# Mutating a nanobody against a carrot HMA domain protein

The target was an HMA domain-containing protein from Daucus carota subsp. sativus.

Target sequence: MLALYFNFVFTVLISSDSAQKIELKVNMKCQKCRTEVLKAVTKVPGVDHVSANVENEVVTIIGDVDPVLVTSKVRKAGKRAEIIGVGPARREN

Starting nanobody, numbered sequentially: QVQLQESGGGLVQAGDSLRLSCTTSGSSSSLKTMGWFRQAPGEEREFGASIYLSGFPNYADSVKGRFTISRDNAKNTVYLQMNSLKAEDTAVYYCAARRYSFLLREDDVDYWGQGTQVTVSS

Here is the predicted structure of the unmutated complex.
Amino acid sequence: MLALYFNFVFTVLISSDSAQKIELKVNMKCQKCRTEVLKAVTKVPGVDHVSANVENEVVTIIGDVDPVLVTSKVRKAGKRAEIIGVGPARREN
Amino acid sequence: QVQLQESGGGLVQAGDSLRLSCTTSGSSSSLKTMGWFRQAPGEEREFGASIYLSGFPNYADSVKGRFTISRDNAKNTVYLQMNSLKAEDTAVYYCAARRYSFLLREDDVDYWGQGTQVTVSS
Repeated sequence: MLALYFNFVFTVLISSDSAQKIELKVNMKCQKCRTEVLKAVTKVPGVDHVSANVENEVVTIIGDVDPVLVTSKVRKAGKRAEIIGVGPARREN
Repeated sequence: QVQLQESGGGLVQAGDSLRLSCTTSGSSSSLKTMGWFRQAPGEEREFGASIYLSGFPNYADSVKGRFTISRDNAKNTVYLQMNSLKAEDTAVYYCAARRYSFLLREDDVDYWGQGTQVTVSS
């Protein structure tokens, strides 16, 4: 059945977890600044998810990306950015 | 075809330091991530450290503060400086690499070295 075959292929591909969680401290004080940062990060190849919290000035990035590259992209958008955390997207036991 | 060759393993005493090297030969494309796994007798192979092409390092908790990974892209070589060695660090150390992705997980490694034995006596 086509649906079963399709699900098997998806299950095999999804079982490989190569994604990282990257946390950046970024100077963004308003929603316009937040939007500019999100636009810059989403252009980086390998970004799967990005969220930005203006209250604590933290950008969280999930993906198969180089932390140095994504930080550079935020800085090129005119923001101060520092890496404050990098690790696997899901903790392994 | 990429080949990885480890060197620098051996027998040392607890508290000593040792430096492993892993040199890449073959196809010219830069590898996005290189690193080290280790396998102690009777144990599964475990992640030790990795370094991205950019020089960004990652460490397993068990080696943080004692091991330092570095790379010299001009020499296609990755180094693992192992300080304050313990008997628990005794293992075969395997160089590993990924070409197209960054996170170095055992199941996703593209290229493996043959391994070099590190033995730490008390």

All structures were computer models, so every binding outcome is a prediction rather than a measurement.

## The CDR2 and CDR3 loops

With Ser54Lys + Phe56Pro in the binder's CDR2, the modelled complex seemed far more loosely bound. Ser54 had hydrogen-bonded to target Asp66 and touched Val68, while Phe56 had covered the target's hydrophobic Pro67, Ile83 and Val86. The variant could not be placed reliably, and either mutation might have been responsible.

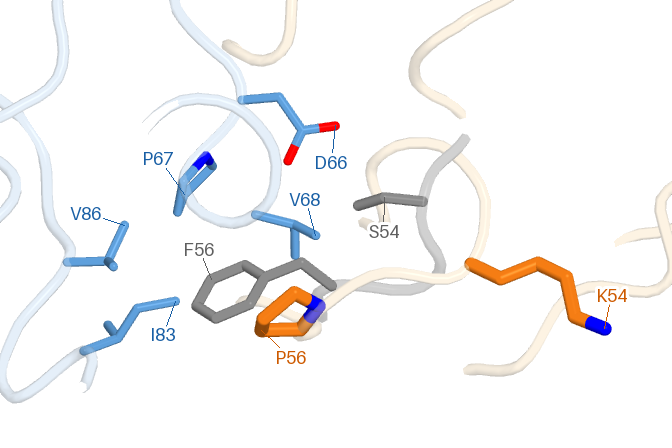
Ser54Lys + Phe56Pro overlaid on the earlier pose near target Asp66, Pro67 and Val86, with old side chains gray, new ones orange and target residues blue. Here and below, any dashes link polar atoms that lie close in one sampled model; the text follows the consensus of the predictions, so the two can differ.

Relative to the running best, still the starting design, Ser101Asp in CDR3 made the nanobody a much poorer predicted binder. The serine had hydrogen-bonded to target Asp64. No clear pose emerged, but a carboxylate would probably be repelled there.

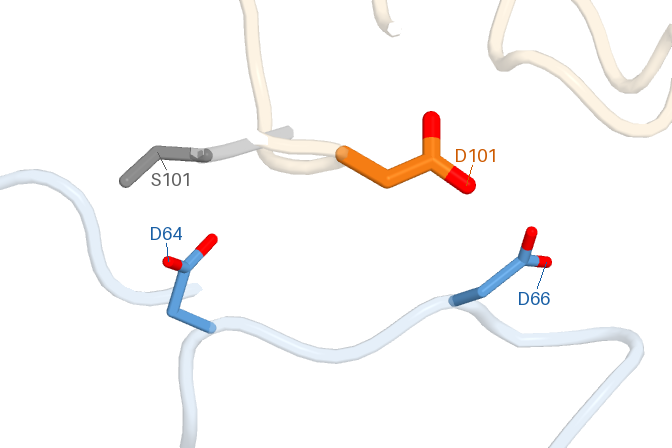
Ser101Asp overlaid on the earlier pose, with target Asp64 and Asp66.

Here Arg105Asn lowered predicted binding. This CDR3 arginine had rested against target Asp17 and formed a salt bridge with Glu92. Asparagine lacks its reach and charge, a plausible cause, although the new pose was uncertain.

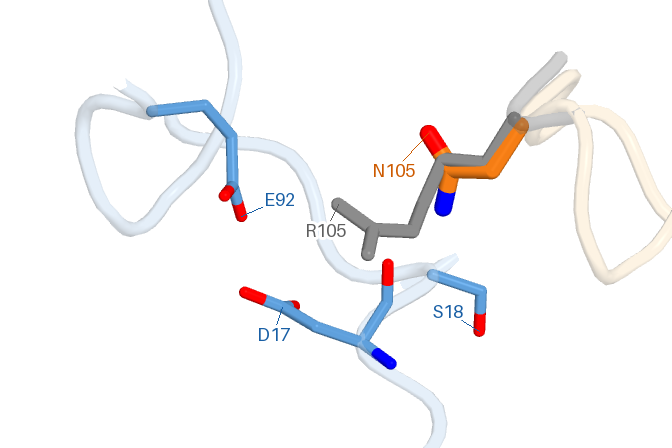
Arg105Asn overlaid on the earlier pose, with target Asp17 and Glu92.

With Phe102Trp, the predicted association seemed looser. Phe102 had lain along target Asp64, Val65 and Asp66, its backbone hydrogen-bonding to Asp64. The larger ring may have been hard to accommodate, but the model settled on no definite arrangement.

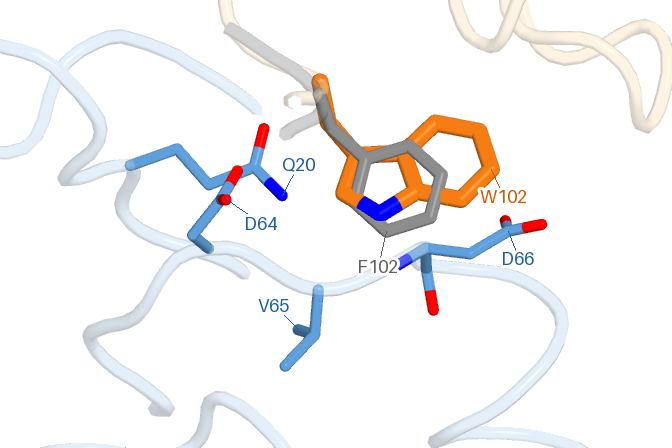
Phe102Trp beside target Asp64, Val65 and Asp66.

Against the running best, Leu103Phe + Leu104Ser gave a roughly equivalent predicted binder. Leu103 had touched target Ser18 and Gln20, whereas neither new residue held a lasting contact. The pose shifted, and binder Phe102 lost its hold on target Asp64 and Val65. Perhaps in compensation, binder Lys32 gained a salt bridge to Asp64, and Tyr52 and Ser54 made new contacts with Asp66. The pair was not kept.

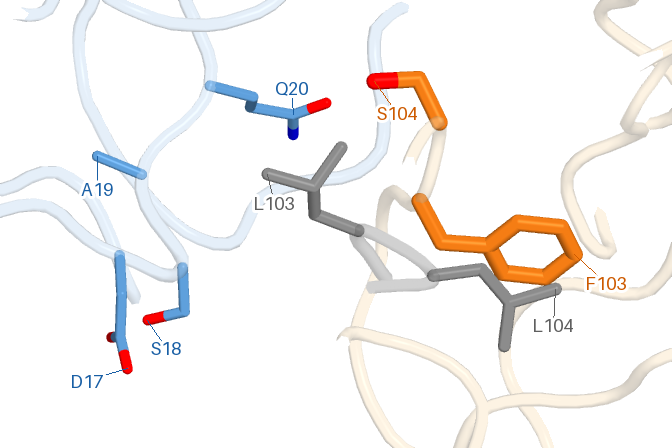
Leu103Phe + Leu104Ser near target Ser18 and Gln20.

Here Leu103Thr + Asp108Gln reduced computed binding. Threonine offered less nonpolar surface than the leucine that had met target Ser18 and Gln20, while Asp108 had only grazed target Asp17. Without a dependable pose, their effects could not be separated.

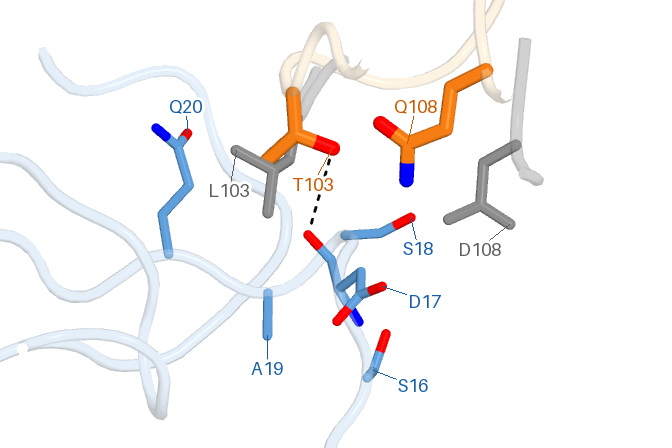
Leu103Thr + Asp108Gln near target Asp17, Ser18 and Gln20.

With Ser101Lys + Arg105Asn, the modelled complex seemed much looser and its geometry was unresolved. Arg105Asn alone had cost less, suggesting that lysine added harm. Its charge suited target Asp64, but its length may not have fitted where serine had bonded.

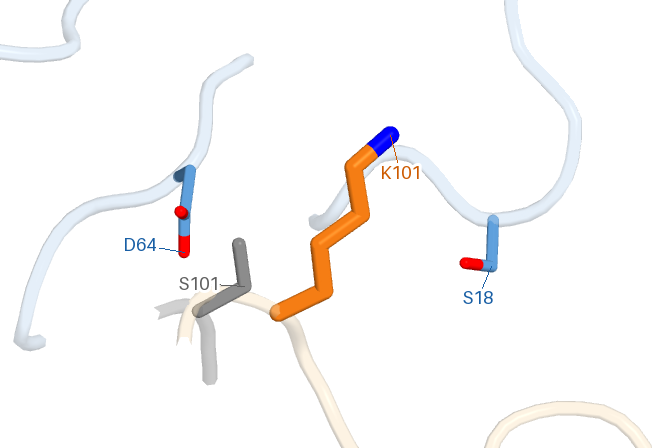
Ser101Lys near target Ser18 and Asp64.

Compared with the running best, Ser54Ile produced a far poorer predicted binder, with no trustworthy pose. Isoleucine might have complemented target Val68, but it added bulk and removed the hydroxyl that had bonded to Asp66.

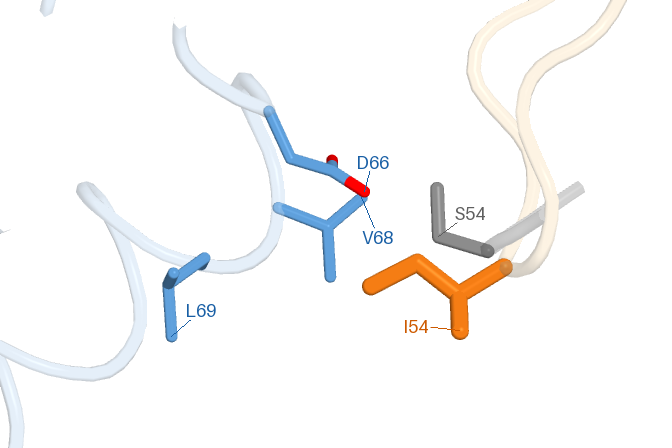
Ser54Ile overlaid on the earlier pose, with target Asp66, Val68 and Leu69.

Here Tyr100Arg + Asp107Gly in CDR3 raised predicted binding greatly. Tyr100 had only brushed target Asp64, whereas arginine lay against it and formed a salt bridge. Position 107 had no persistent contact before or after. The salt bridge was the visible explanation, though removing a negative charge or loosening the loop with glycine may also have helped. This design became the running best.

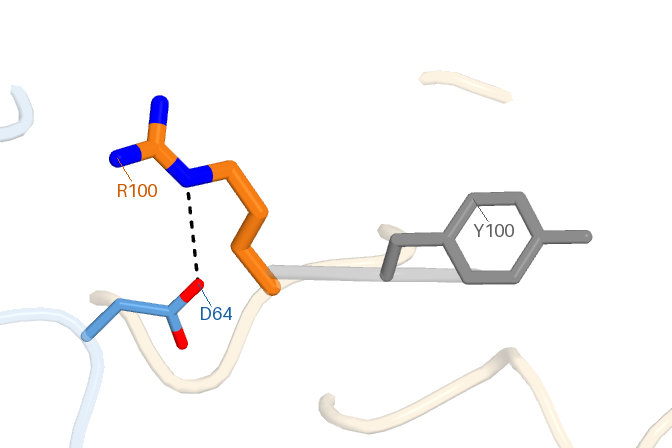
Tyr100Arg beside target Asp64.

## Around target Gln20, Asp66 and Val86

With Tyr52Gln + Arg98Lys, the computed complex seemed far more weakly held. Tyr52, in CDR2, had hydrogen-bonded to target Gln20 while lying against Asp66 and Pro67, and Arg98 had scarcely reached target Ser18. Losing the ring was the likelier cause, though the pose was undetermined.

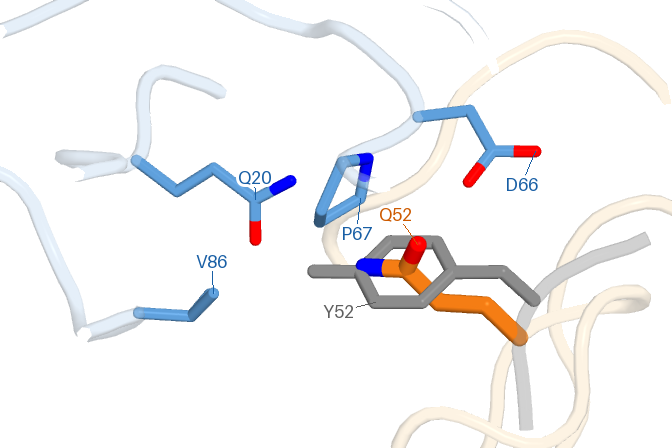
Tyr52Gln near target Gln20, Asp66 and Pro67.

Relative to the running best, Tyr52Val + Phe102His yielded a much poorer predicted binder that could not be positioned with confidence. Valine lacked tyrosine's hydroxyl and reach, and histidine replaced a ring that by then touched target Ser18, Gly63 and Asp64. Either could have mattered.

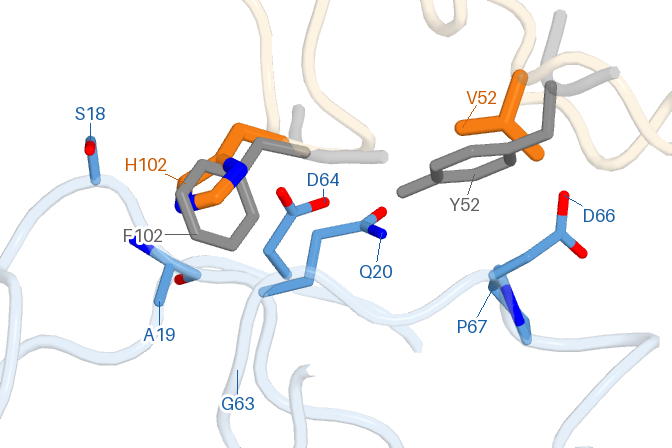
Tyr52Val + Phe102His near target Ser18, Gln20, Asp64 and Pro67.

Here Tyr52Ile + Ser54Asn sharply lowered predicted binding and left the pose unclear. Isoleucine could not hydrogen-bond to target Gln20 as tyrosine had. Asparagine also replaced a serine that gripped target Asp66 through both side-chain and backbone hydrogen bonds.

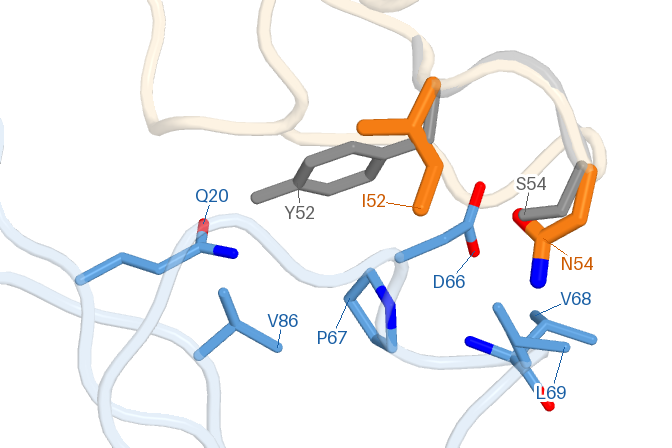
Tyr52Ile + Ser54Asn overlaid on the earlier pose, with target Gln20, Asp66 and Val68.

With Asn58Ile in CDR2, the modelled complex seemed more tightly bound. Asparagine had hardly met target Val86, but isoleucine packed against it, probably extending the hydrophobic patch covered by binder Phe56. The mutation joined the running best.

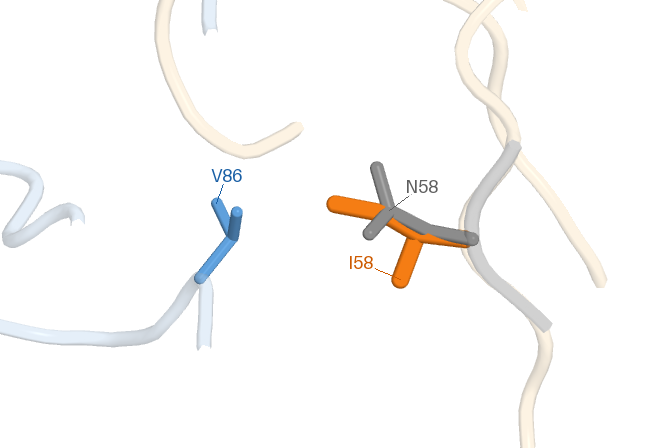
Asn58Ile beside target Val86.

Against that design, Ser101Asn made the nanobody a far poorer predicted binder. Ser101 had made backbone hydrogen bonds with target Gln20 and Asp64 and touched Val65. Asparagine instead bonded to and leaned on Asp66, and binder Arg100 lost its packing against Asp64. Three larger replacements had now fared badly, suggesting that this position needed a small residue.

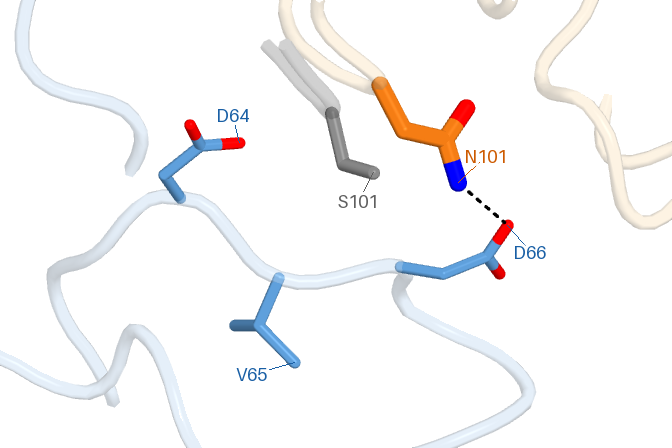
Ser101Asn near target Asp64, Val65 and Asp66.

Here Ser54Asp cut computed binding steeply. No reliable pose was found, but a carboxylate in place of the hydroxyl bonded to target Asp66 would be expected to repel it.

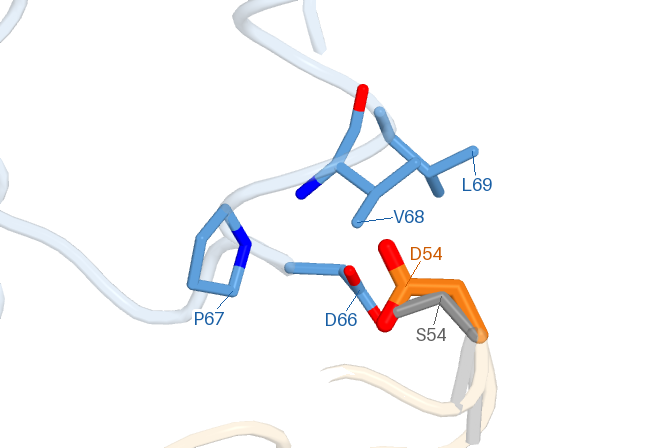
Ser54Asp overlaid on the earlier pose, with target Asp66 and Val68.

With Tyr52His, the predicted complex seemed far looser, with no settled arrangement. Histidine is aromatic and can hydrogen-bond, but it may have been too short to reach target Gln20 while covering Asp66 and Pro67.

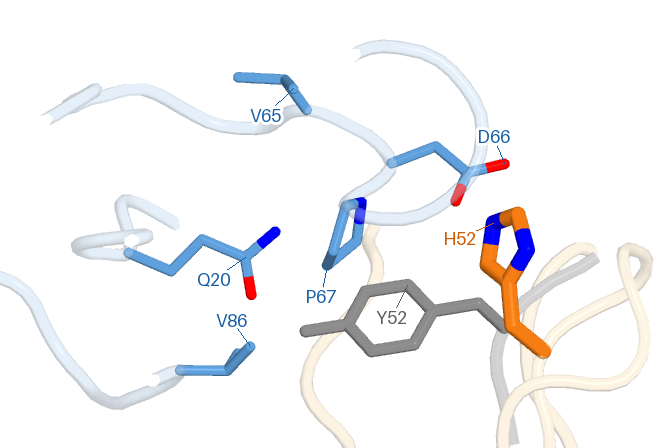
Tyr52His near target Gln20, Asp66 and Pro67.

## CDR3 and the loop at target Ser18

Relative to the running best, Phe102Asn + Asp108Leu made the nanobody a better predicted binder. Phe102 had rested against target Asp17, Gln20, Gly63 and Asp64. Asparagine still touched Gln20 and added hydrogen bonds to Asp64 and the Ser18 backbone, suiting these polar surroundings. Leu108 packed against target Ser18, where aspartate had only skimmed Asp17 and Ser18. Binder Ser101 also traded its backbone bond with target Asp64 for one with the Val65 backbone and touched Asp66. Both mutations were kept, and neither could take sole credit.

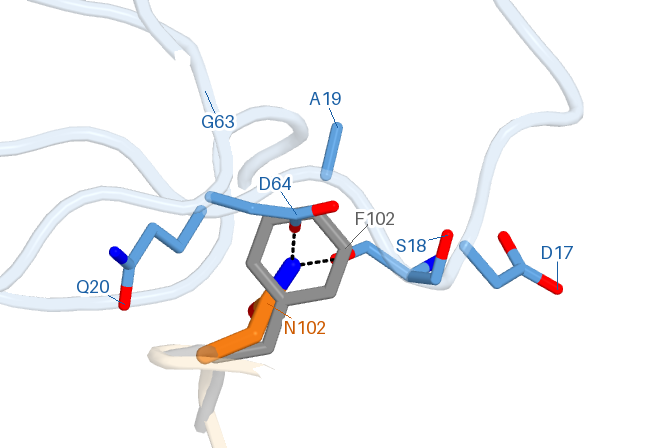
Phe102Asn near target Ser18, Gln20 and Asp64.

Here Leu108Ile kept predicted binding about steady. Both side chains lay against target Ser18, so the branching seemed to matter little. Leucine was retained.

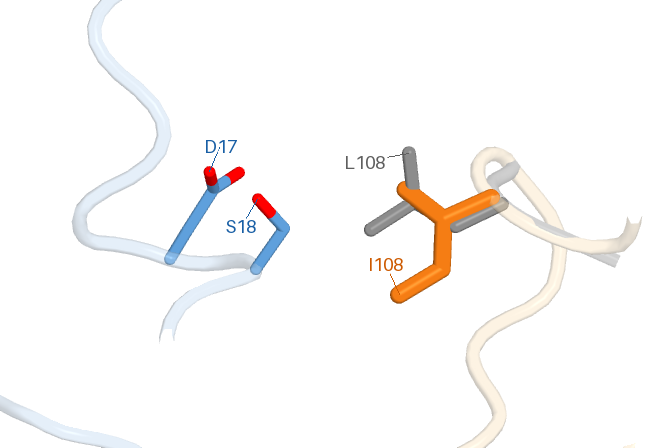
Leu108Ile near target Asp17 and Ser18.

## The whole interface

The best design carried Asn58Ile + Tyr100Arg + Phe102Asn + Asp107Gly + Asp108Leu. It had a confidently modelled interface and was predicted to bind far better than the start.

Final sequence: QVQLQESGGGLVQAGDSLRLSCTTSGSSSSLKTMGWFRQAPGEEREFGASIYLSGFPIYADSVKGRFTISRDNAKNTVYLQMNSLKAEDTAVYYCAARRRSNLLREGLVDYWGQGTQVTVSS

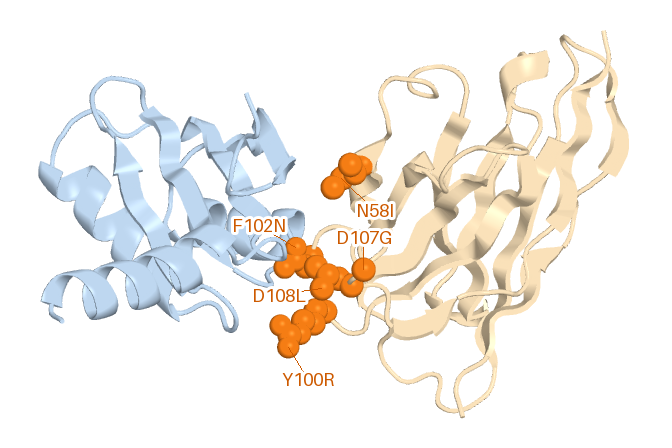
The final complex, with the target pale blue, the binder pale orange and side chains that differ from the start as orange spheres.

In CDR2, the predictions favored Tyr52 spanning target Gln20, Asp66 and Pro67, and a small hydroxyl at binder position 54 for Asp66. They also favored nonpolar Phe56 and Ile58 over the target patch around Val86.

In CDR3, they favored a positive Arg100 facing target Asp64, a compact Ser101 along Val65, and a polar Asn102 bridging Ser18 and Asp64, though Arg100 and Asn102 each arrived with a partner mutation. Binder Leu103 and Arg105 ended up against target Pro88, with the arginine also bonding to the Asp17 backbone. Leucine or isoleucine served at binder position 108.

The predictions disfavored replacing Tyr52 or Arg105, putting tryptophan at 102, and enlarging either Ser54 or Ser101, including with acidic side chains beside the target's aspartates.